User: Which surface of the Streptococcus ribonuclease P protein component does this nanobody cover?

Target: MKKTHRVKSDKDFKAIFDYGKSAANRHFVLYYLDKNYPHYRVGLSVSKKLGNAVVRNNIKRKIRHAFMELSQDIDHKDYVIIARKGVENLDYQAIKKNMIHVFSIAKCYSKKG

Starting nanobody: EVQLVESGGGLVQPGGSLRLSCAASGFTLDQINWIHWVRRAPGKGEELVARILAAAGYTYYADSVKGRFTISADISKNTAYLQMNSLRVEDTAVYYCARDIWEEGVVTRVGSNLHWGQGTLVTVSS

Co-folded model of the target and the binder:
Amino acid sequence: MKKTHRVKSDKDFKAIFDYGKSAANRHFVLYYLDKNYPHYRVGLSVSKKLGNAVVRNNIKRKIRHAFMELSQDIDHKDYVIIARKGVENLDYQAIKKNMIHVFSIAKCYSKKG
Amino acid sequence: EVQLVESGGGLVQPGGSLRLSCAASGFTLDQINWIHWVRRAPGKGEELVARILAAAGYTYYADSVKGRFTISADISKNTAYLQMNSLRVEDTAVYYCARDIWEEGVVTRVGSNLHWGQGTLVTVSS
């Protein structure tokens, strides 16, 4: 995932939580905020309760890869995605399916082709 | 059953300190739950004081309390805290702990749909 597609500043996180909306399913909570950017930006949160650093980094890699594959199908907004307990047991396809589902609840997903 | 029980209120002189506690049951703070501290003072409506998302370690403070109040969480005790320092008479209020209510499939905003505790009175007076 490109550096420009990551939410990094405390100010950007604050804006998403203060002014944005949220949607949830069993595996993810998604916060989202409209911003005037030419692309999406994403912050990830994976709690230490989900595993050691190796496990958490593996979860983060799968989530980032799913974002890249979904990039043309999601709205250009600021996002924070929080992995819920149980995500550590999912393979990549299950993670992607649950991400599509939570983006669909948020009405931020439209299959384009 | 979700419950939030506030404690630690009382009478304190200006410049003093108190620590409020919010003991949670029916859910865990290591999940995706915002905990809010909200206060109601006489003649005023509700004012968000602080909130924390313990799973991500993210905090927010109202301008009126920045630098004086600190919100924290102890996940092992399933309890959130509000450390209140340099208290002023205008901090006098009933302080409530509250939690966001999420239903799967429902879109909401942080702090817009809350389950409230019963409150604890803080009086700052000479």

Advisor: It covers one face of a beta sheet, including an edge strand, and a neighbouring helix. All structures and outcomes here are computed from models of the interface rather than measured. Numbering runs sequentially along each chain, without an antibody scheme.

User: Binder R51 forms a salt bridge with target D18, V107 touches target K21 and I105, and R109 hydrogen-bonds to the target's Y19 backbone. Does R51Q+V107N+R109I improve binding over the start?

Advisor: No, predicted binding declines, and the start remains the current lead. No reliable pose emerges. Losing polar and hydrophobic contacts together may be responsible, but no replacement can be singled out.

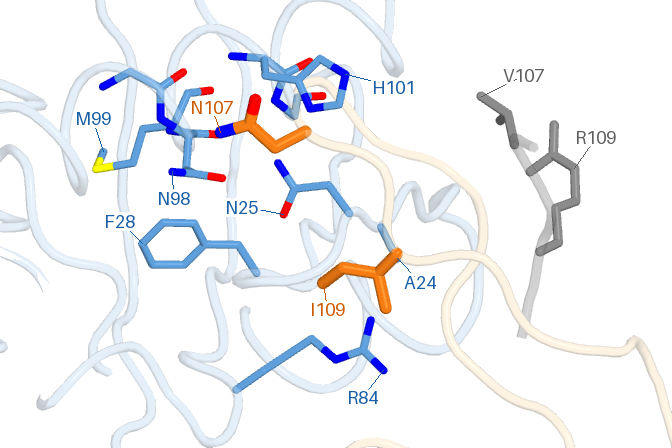
V107N+R109I laid onto the starting pose near target A24, N25 and R84, with old side chains gray, new ones orange and target residues blue. In every panel, a dashed line is a polar contact in that particular model; the text counts only contacts that most of the models share.

User: Binder T108 pairs its backbone with target S22. T108V would impair recognition. True?

Advisor: True, recognition is predicted to suffer, and the binding position becomes uncertain. Valine has threonine's shape without its hydroxyl, so polarity may matter here.

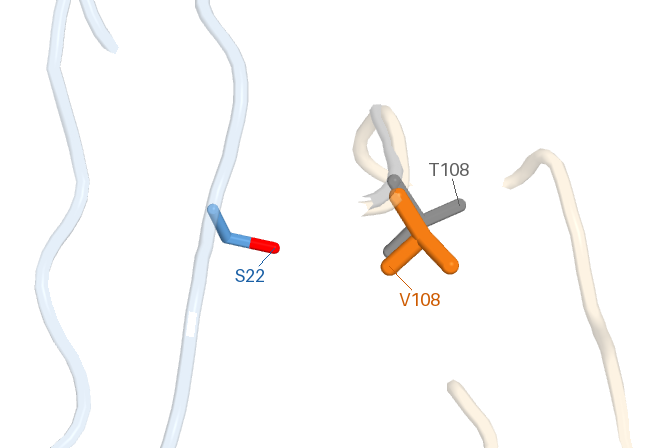
T108V beside target S22.

User: Binder W102 rests on target V29 and Y31, while G105 and T108 pair with the target backbone at A24 and S22. Does W102N+G105K+T108E make a weaker binder?

Advisor: Yes, a weaker one in the prediction, with no dependable pose. Removing a hydrophobic ring while adding charges along the paired strand may unsettle CDR3.

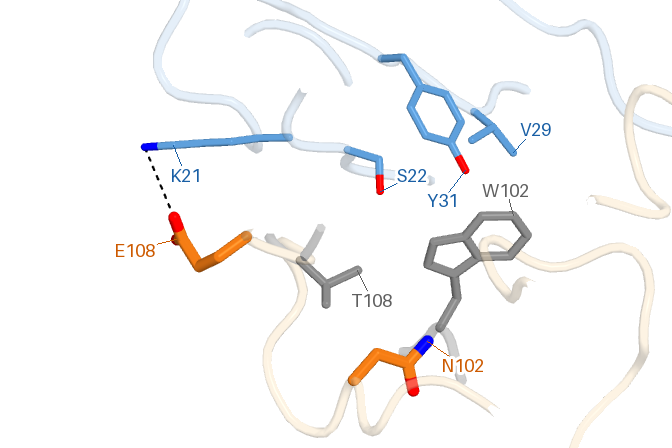
W102N+T108E with target K21, S22, V29 and Y31.

User: Binder I32 touches target V29, I82 and R84, R51 pairs with target D18, and E104 meets target N25 and R26. Does I32F+R51G+E104K bind better than the current lead?

Advisor: No, modelled binding declines. Without a trustworthy pose, the added bulk, lost salt bridge and reversed charge all remain possible causes.

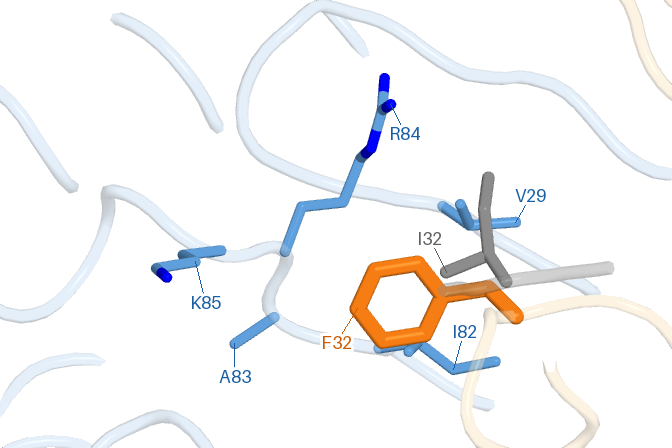
I32F among target V29, I82 and R84.

User: Binder L53 lies against target F17. L53K would impair recognition. True?

Advisor: True, predicted recognition is impaired. The nanobody cannot be placed with confidence, plausibly because lysine's charge is costly to bury against a hydrophobic patch.

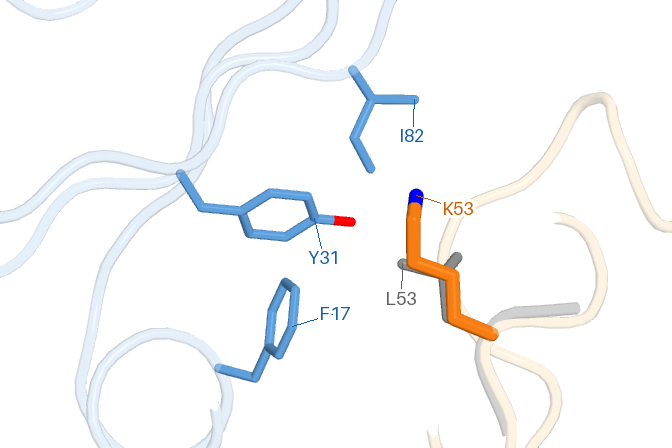
L53K laid onto the starting pose, with target F17, Y31 and I82.

User: Binder D30 forms a salt bridge with target K49, Y58 covers target F13 and F17, and R109 contacts target Y19 and K21. Is D30L+Y58L+R109H a weaker binder?

Advisor: Yes, it is expected to be weaker, so the start still leads. No convincing complex forms to show whether the lost charges or the lost aromatic ring matter more.

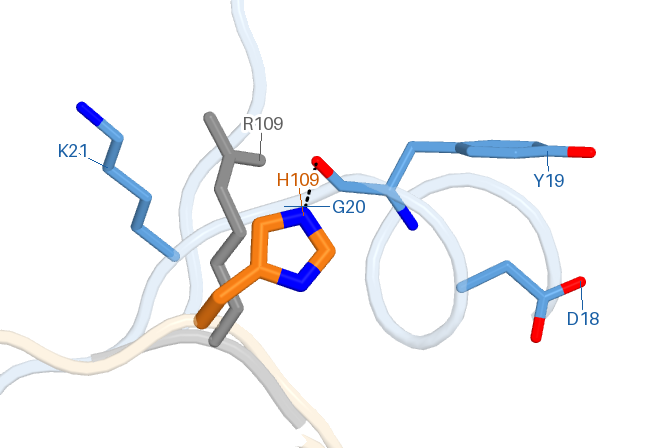
R109H near target D18, Y19, G20 and K21.

User: In CDR1, W34 touches target F17 and hydrogen-bonds to target Y31. Does W34F improve binding?

Advisor: Yes, predicted binding improves, and this variant becomes the current lead. F34 lies against both target rings. Binder L53 also reaches target Y31, and the backbones of binder I32 and A55 gain hydrogen bonds to target Y31 and S45, respectively. The smaller ring probably lets the neighbouring loops settle closer.

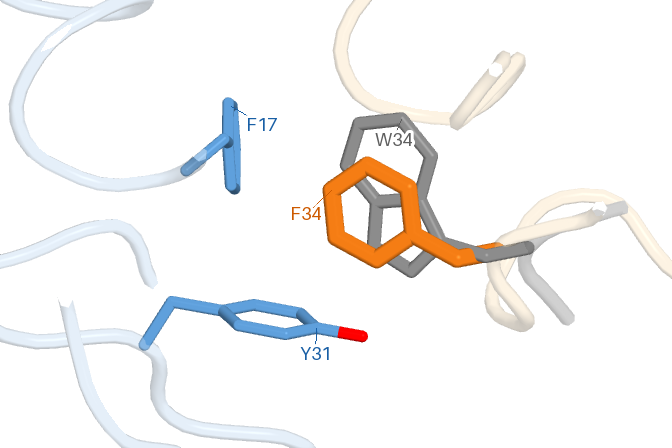
W34F with target F17 and Y31.

User: Binder I32 still sits on target V29, I82 and R84. I32V would impair recognition. True?

Advisor: Not true; computed recognition stays steady, and the current lead keeps I32. Valine reaches the same three residues and retains the backbone bond to target Y31, so isoleucine's extra carbon seems dispensable.

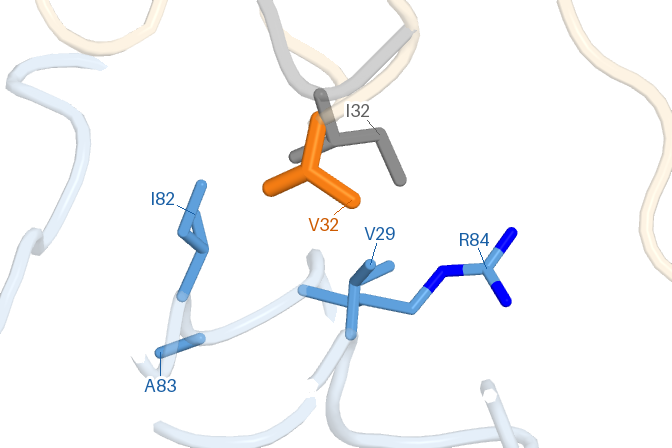
I32V among target V29, I82 and R84.

User: In CDR3, W102 now contacts target A24 and V29. Does W102L weaken the binder?

Advisor: Not weaker; it is predicted to be stronger, and W102L joins W34F in the current lead. Leucine keeps only the contact with target V29, so the contacts alone don't explain the gain. A smaller hydrophobic side chain may fit the sheet more easily.

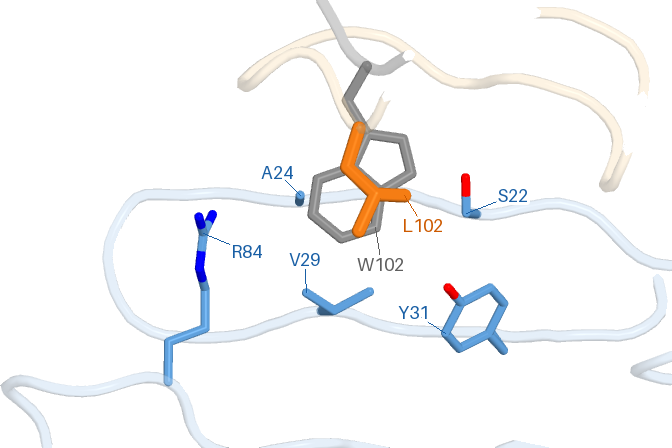
W102L with target A24, V29 and Y31.

User: In CDR2, A56 touches target F17. Compared with the current lead, does A56I bind better?

Advisor: No, modelled binding is on a par, and the variant is set aside. Isoleucine reaches target F13 as well as F17, but the extra hydrophobic contact brings no clear benefit here.

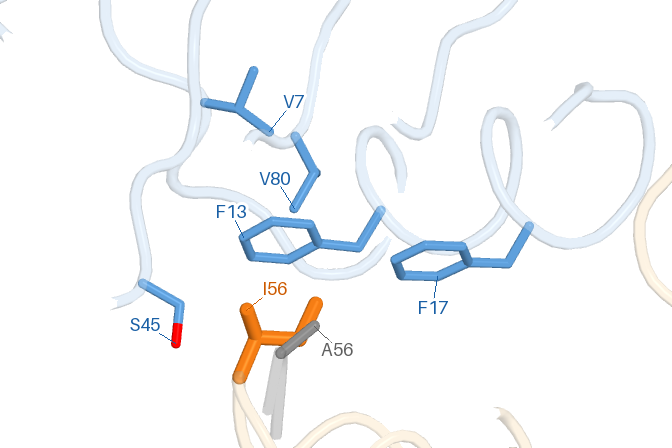
A56I beside target F13 and F17.

User: Binder I32 contacts target V29, I82 and R84, and L53 meets target F17 and Y31. I32K+L53M would impair recognition. True?

Advisor: Not true; predicted recognition holds steady, and the current lead is unchanged. Methionine keeps both aromatic contacts, while lysine touches target I82 and hydrogen-bonds to target S45. Binder A55 loses its own contacts with those two residues, so gains and losses may cancel.

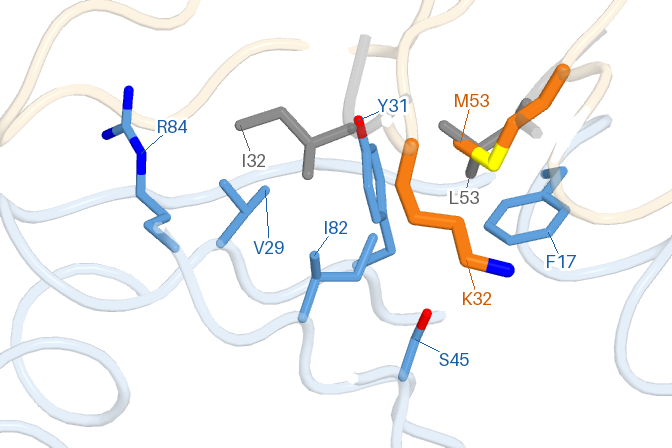
I32K+L53M with target F17, Y31, S45 and I82.

User: Binder L53 rests on target F17 and Y31, while Y58 touches target K14 and F17 and hydrogen-bonds to target D18. Does L53K+Y58T make a weaker binder?

Advisor: Yes, far weaker in the prediction, with no credible pose. L53K is already unfavorable alone in the starting design, and removing the tyrosine ring probably strips more cover from target F17.

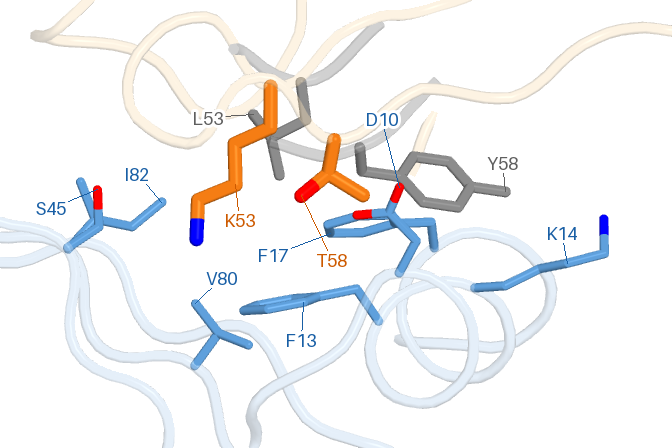
L53K+Y58T near target F13, K14, F17 and I82.

User: Binder R109 now only grazes target G20 and K21. Does R109T improve binding?

Advisor: No, computed binding is comparable, and R109 stays. Threonine makes equally marginal contact, suggesting that this side chain contributes little in the current lead.

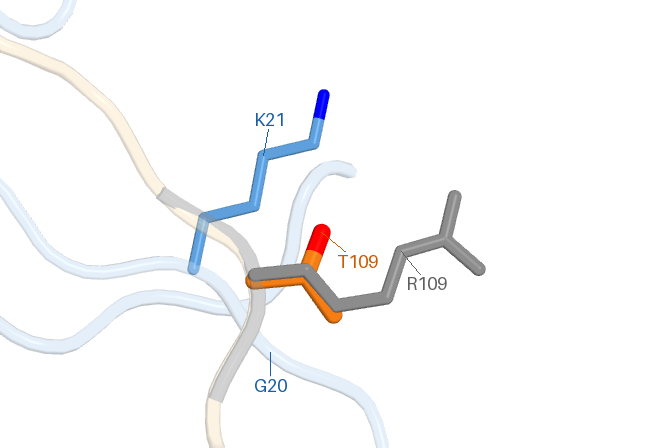
R109T beside target G20 and K21.

User: Binder Q31 just brushes target S47, and Y58 contacts target K14, F17 and D18. Q31P+Y58M would impair recognition. True?

Advisor: Not true; recognition is predicted to improve, and both replacements enter the current lead. Methionine lies on target F13 and F17, giving up the bond to D18, while proline has no lasting target contact. Hydrophobic fit or a stiffer CDR1 could help, but their effects cannot be separated.

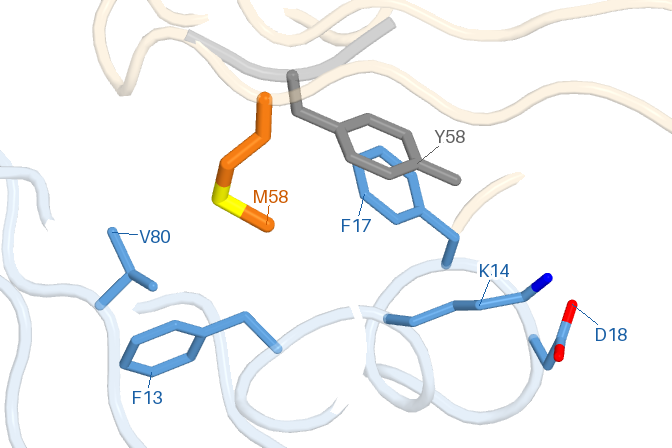
Y58M with target F13, K14, F17 and D18.

User: Binder I32 touches target V29, I82 and R84, A56 now skims target S45 and V80, and M58 covers target F13 and F17. Is I32A+A56I+M58Y a weaker binder?

Advisor: Not weaker; stronger in the model, and it becomes the current lead. A32 keeps target V29 and I82 but releases R84, which forms a salt bridge with binder D30. I56 and the restored Y58 both cover target F13 and F17, and framework I75 reaches target K49. Since A56I alone is neutral in an earlier lead, the gain may depend on the combination.

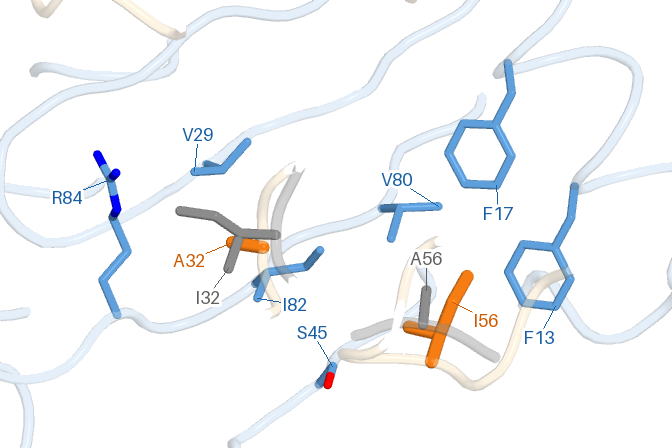
I32A+A56I with target F13, F17, V29, I82 and R84.

User: Binder T108 holds target S22 through backbone hydrogen bonds. Does T108Y bind better than the current lead?

Advisor: No, predicted binding is on a par, so T108 stays. Tyrosine preserves those bonds, which probably explains why its bulk is tolerated.

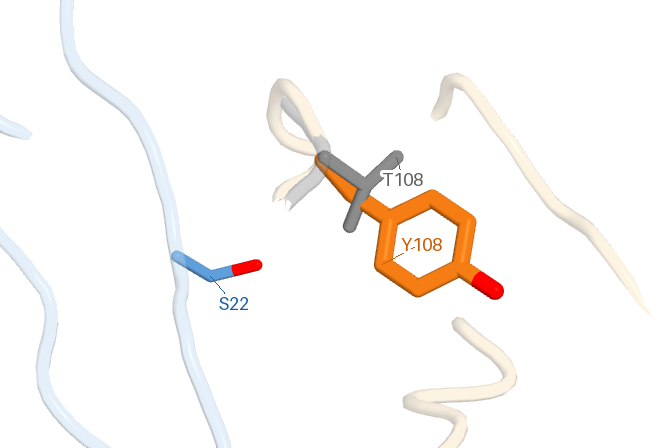
T108Y beside target S22.

User: At that same contact with target S22, T108S would impair recognition. True?

Advisor: Not true; modelled recognition stays steady, and the current lead stands. Serine keeps the backbone pairing and hydrogen-bonds to target S22 through its side chain. Threonine, tyrosine and serine all carry a hydroxyl that valine lacks, although valine's result comes from the starting design, which may be less forgiving.

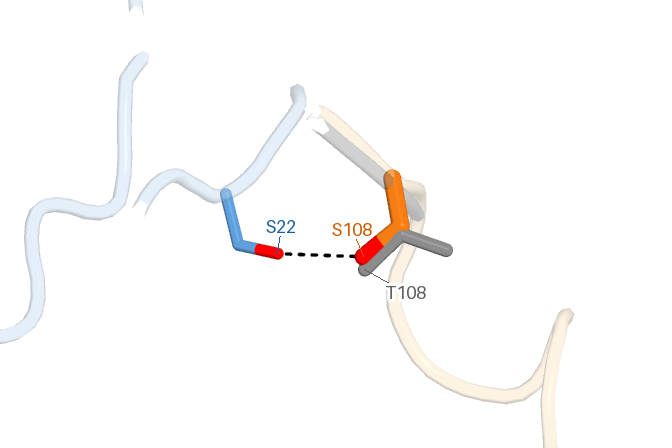
T108S beside target S22.

User: Binder A32 touches target V29 and I82, and G105 pairs with the target's A24 backbone. Does A32L+G105T weaken the binder?

Advisor: Yes, it is predicted to be far weaker. Leucine adds contact with target R84 and threonine keeps the backbone bond, while binder L53 and I75 lose target I82 and K49, respectively. These shifts hardly explain so large a drop. Crowding at position 32 or strain from replacing glycine is possible, but neither is isolated.

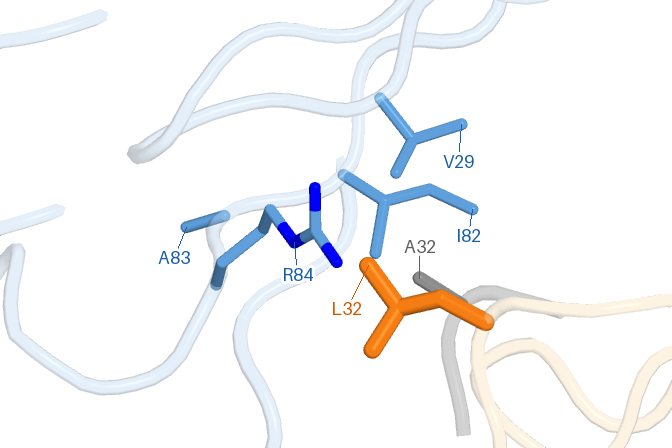
A32L among target V29, I82 and R84.

User: Which design ranks best overall?

Advisor: The variant carrying Q31P+I32A+W34F+A56I+W102L. Its predicted binding is far better than the start's, and its interface is modelled with confidence.

Sequence: EVQLVESGGGLVQPGGSLRLSCAASGFTLDPANFIHWVRRAPGKGEELVARILAAIGYTYYADSVKGRFTISADISKNTAYLQMNSLRVEDTAVYYCARDILEEGVVTRVGSNLHWGQGTLVTVSS

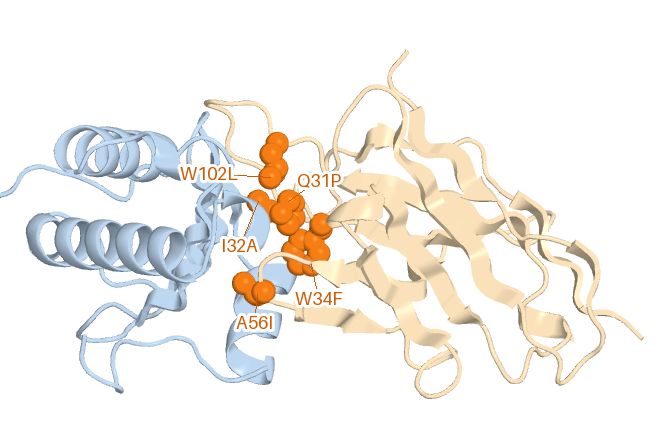
The whole final complex, with the target pale blue, the binder pale orange and side chains that differ from the start as orange spheres.

User: What does this target want from a binder?

Advisor: The predictions favor close hydrophobic cover of target F13 and F17 on the helix and V29, Y31 and I82 on the sheet. The clearest preferences are phenylalanine at binder position 34 and leucine at 102, each outperforming tryptophan. Leucine at 53, isoleucine at 56 and tyrosine at 58 complete the cover, with methionine apparently acceptable at 53 or 58. Proline at 31 and alanine at 32 are favored only as parts of combinations.

They also favor CDR3 backbone pairing with target S22 and A24, using glycine at binder 105 and a hydroxyl-bearing residue at 108, while 109 accepts threonine as well as arginine. They argue against lysine at 53 and valine at 108, and, less certainly, against phenylalanine or leucine at 32, shorter side chains at 58, or replacing binder R51 or G105.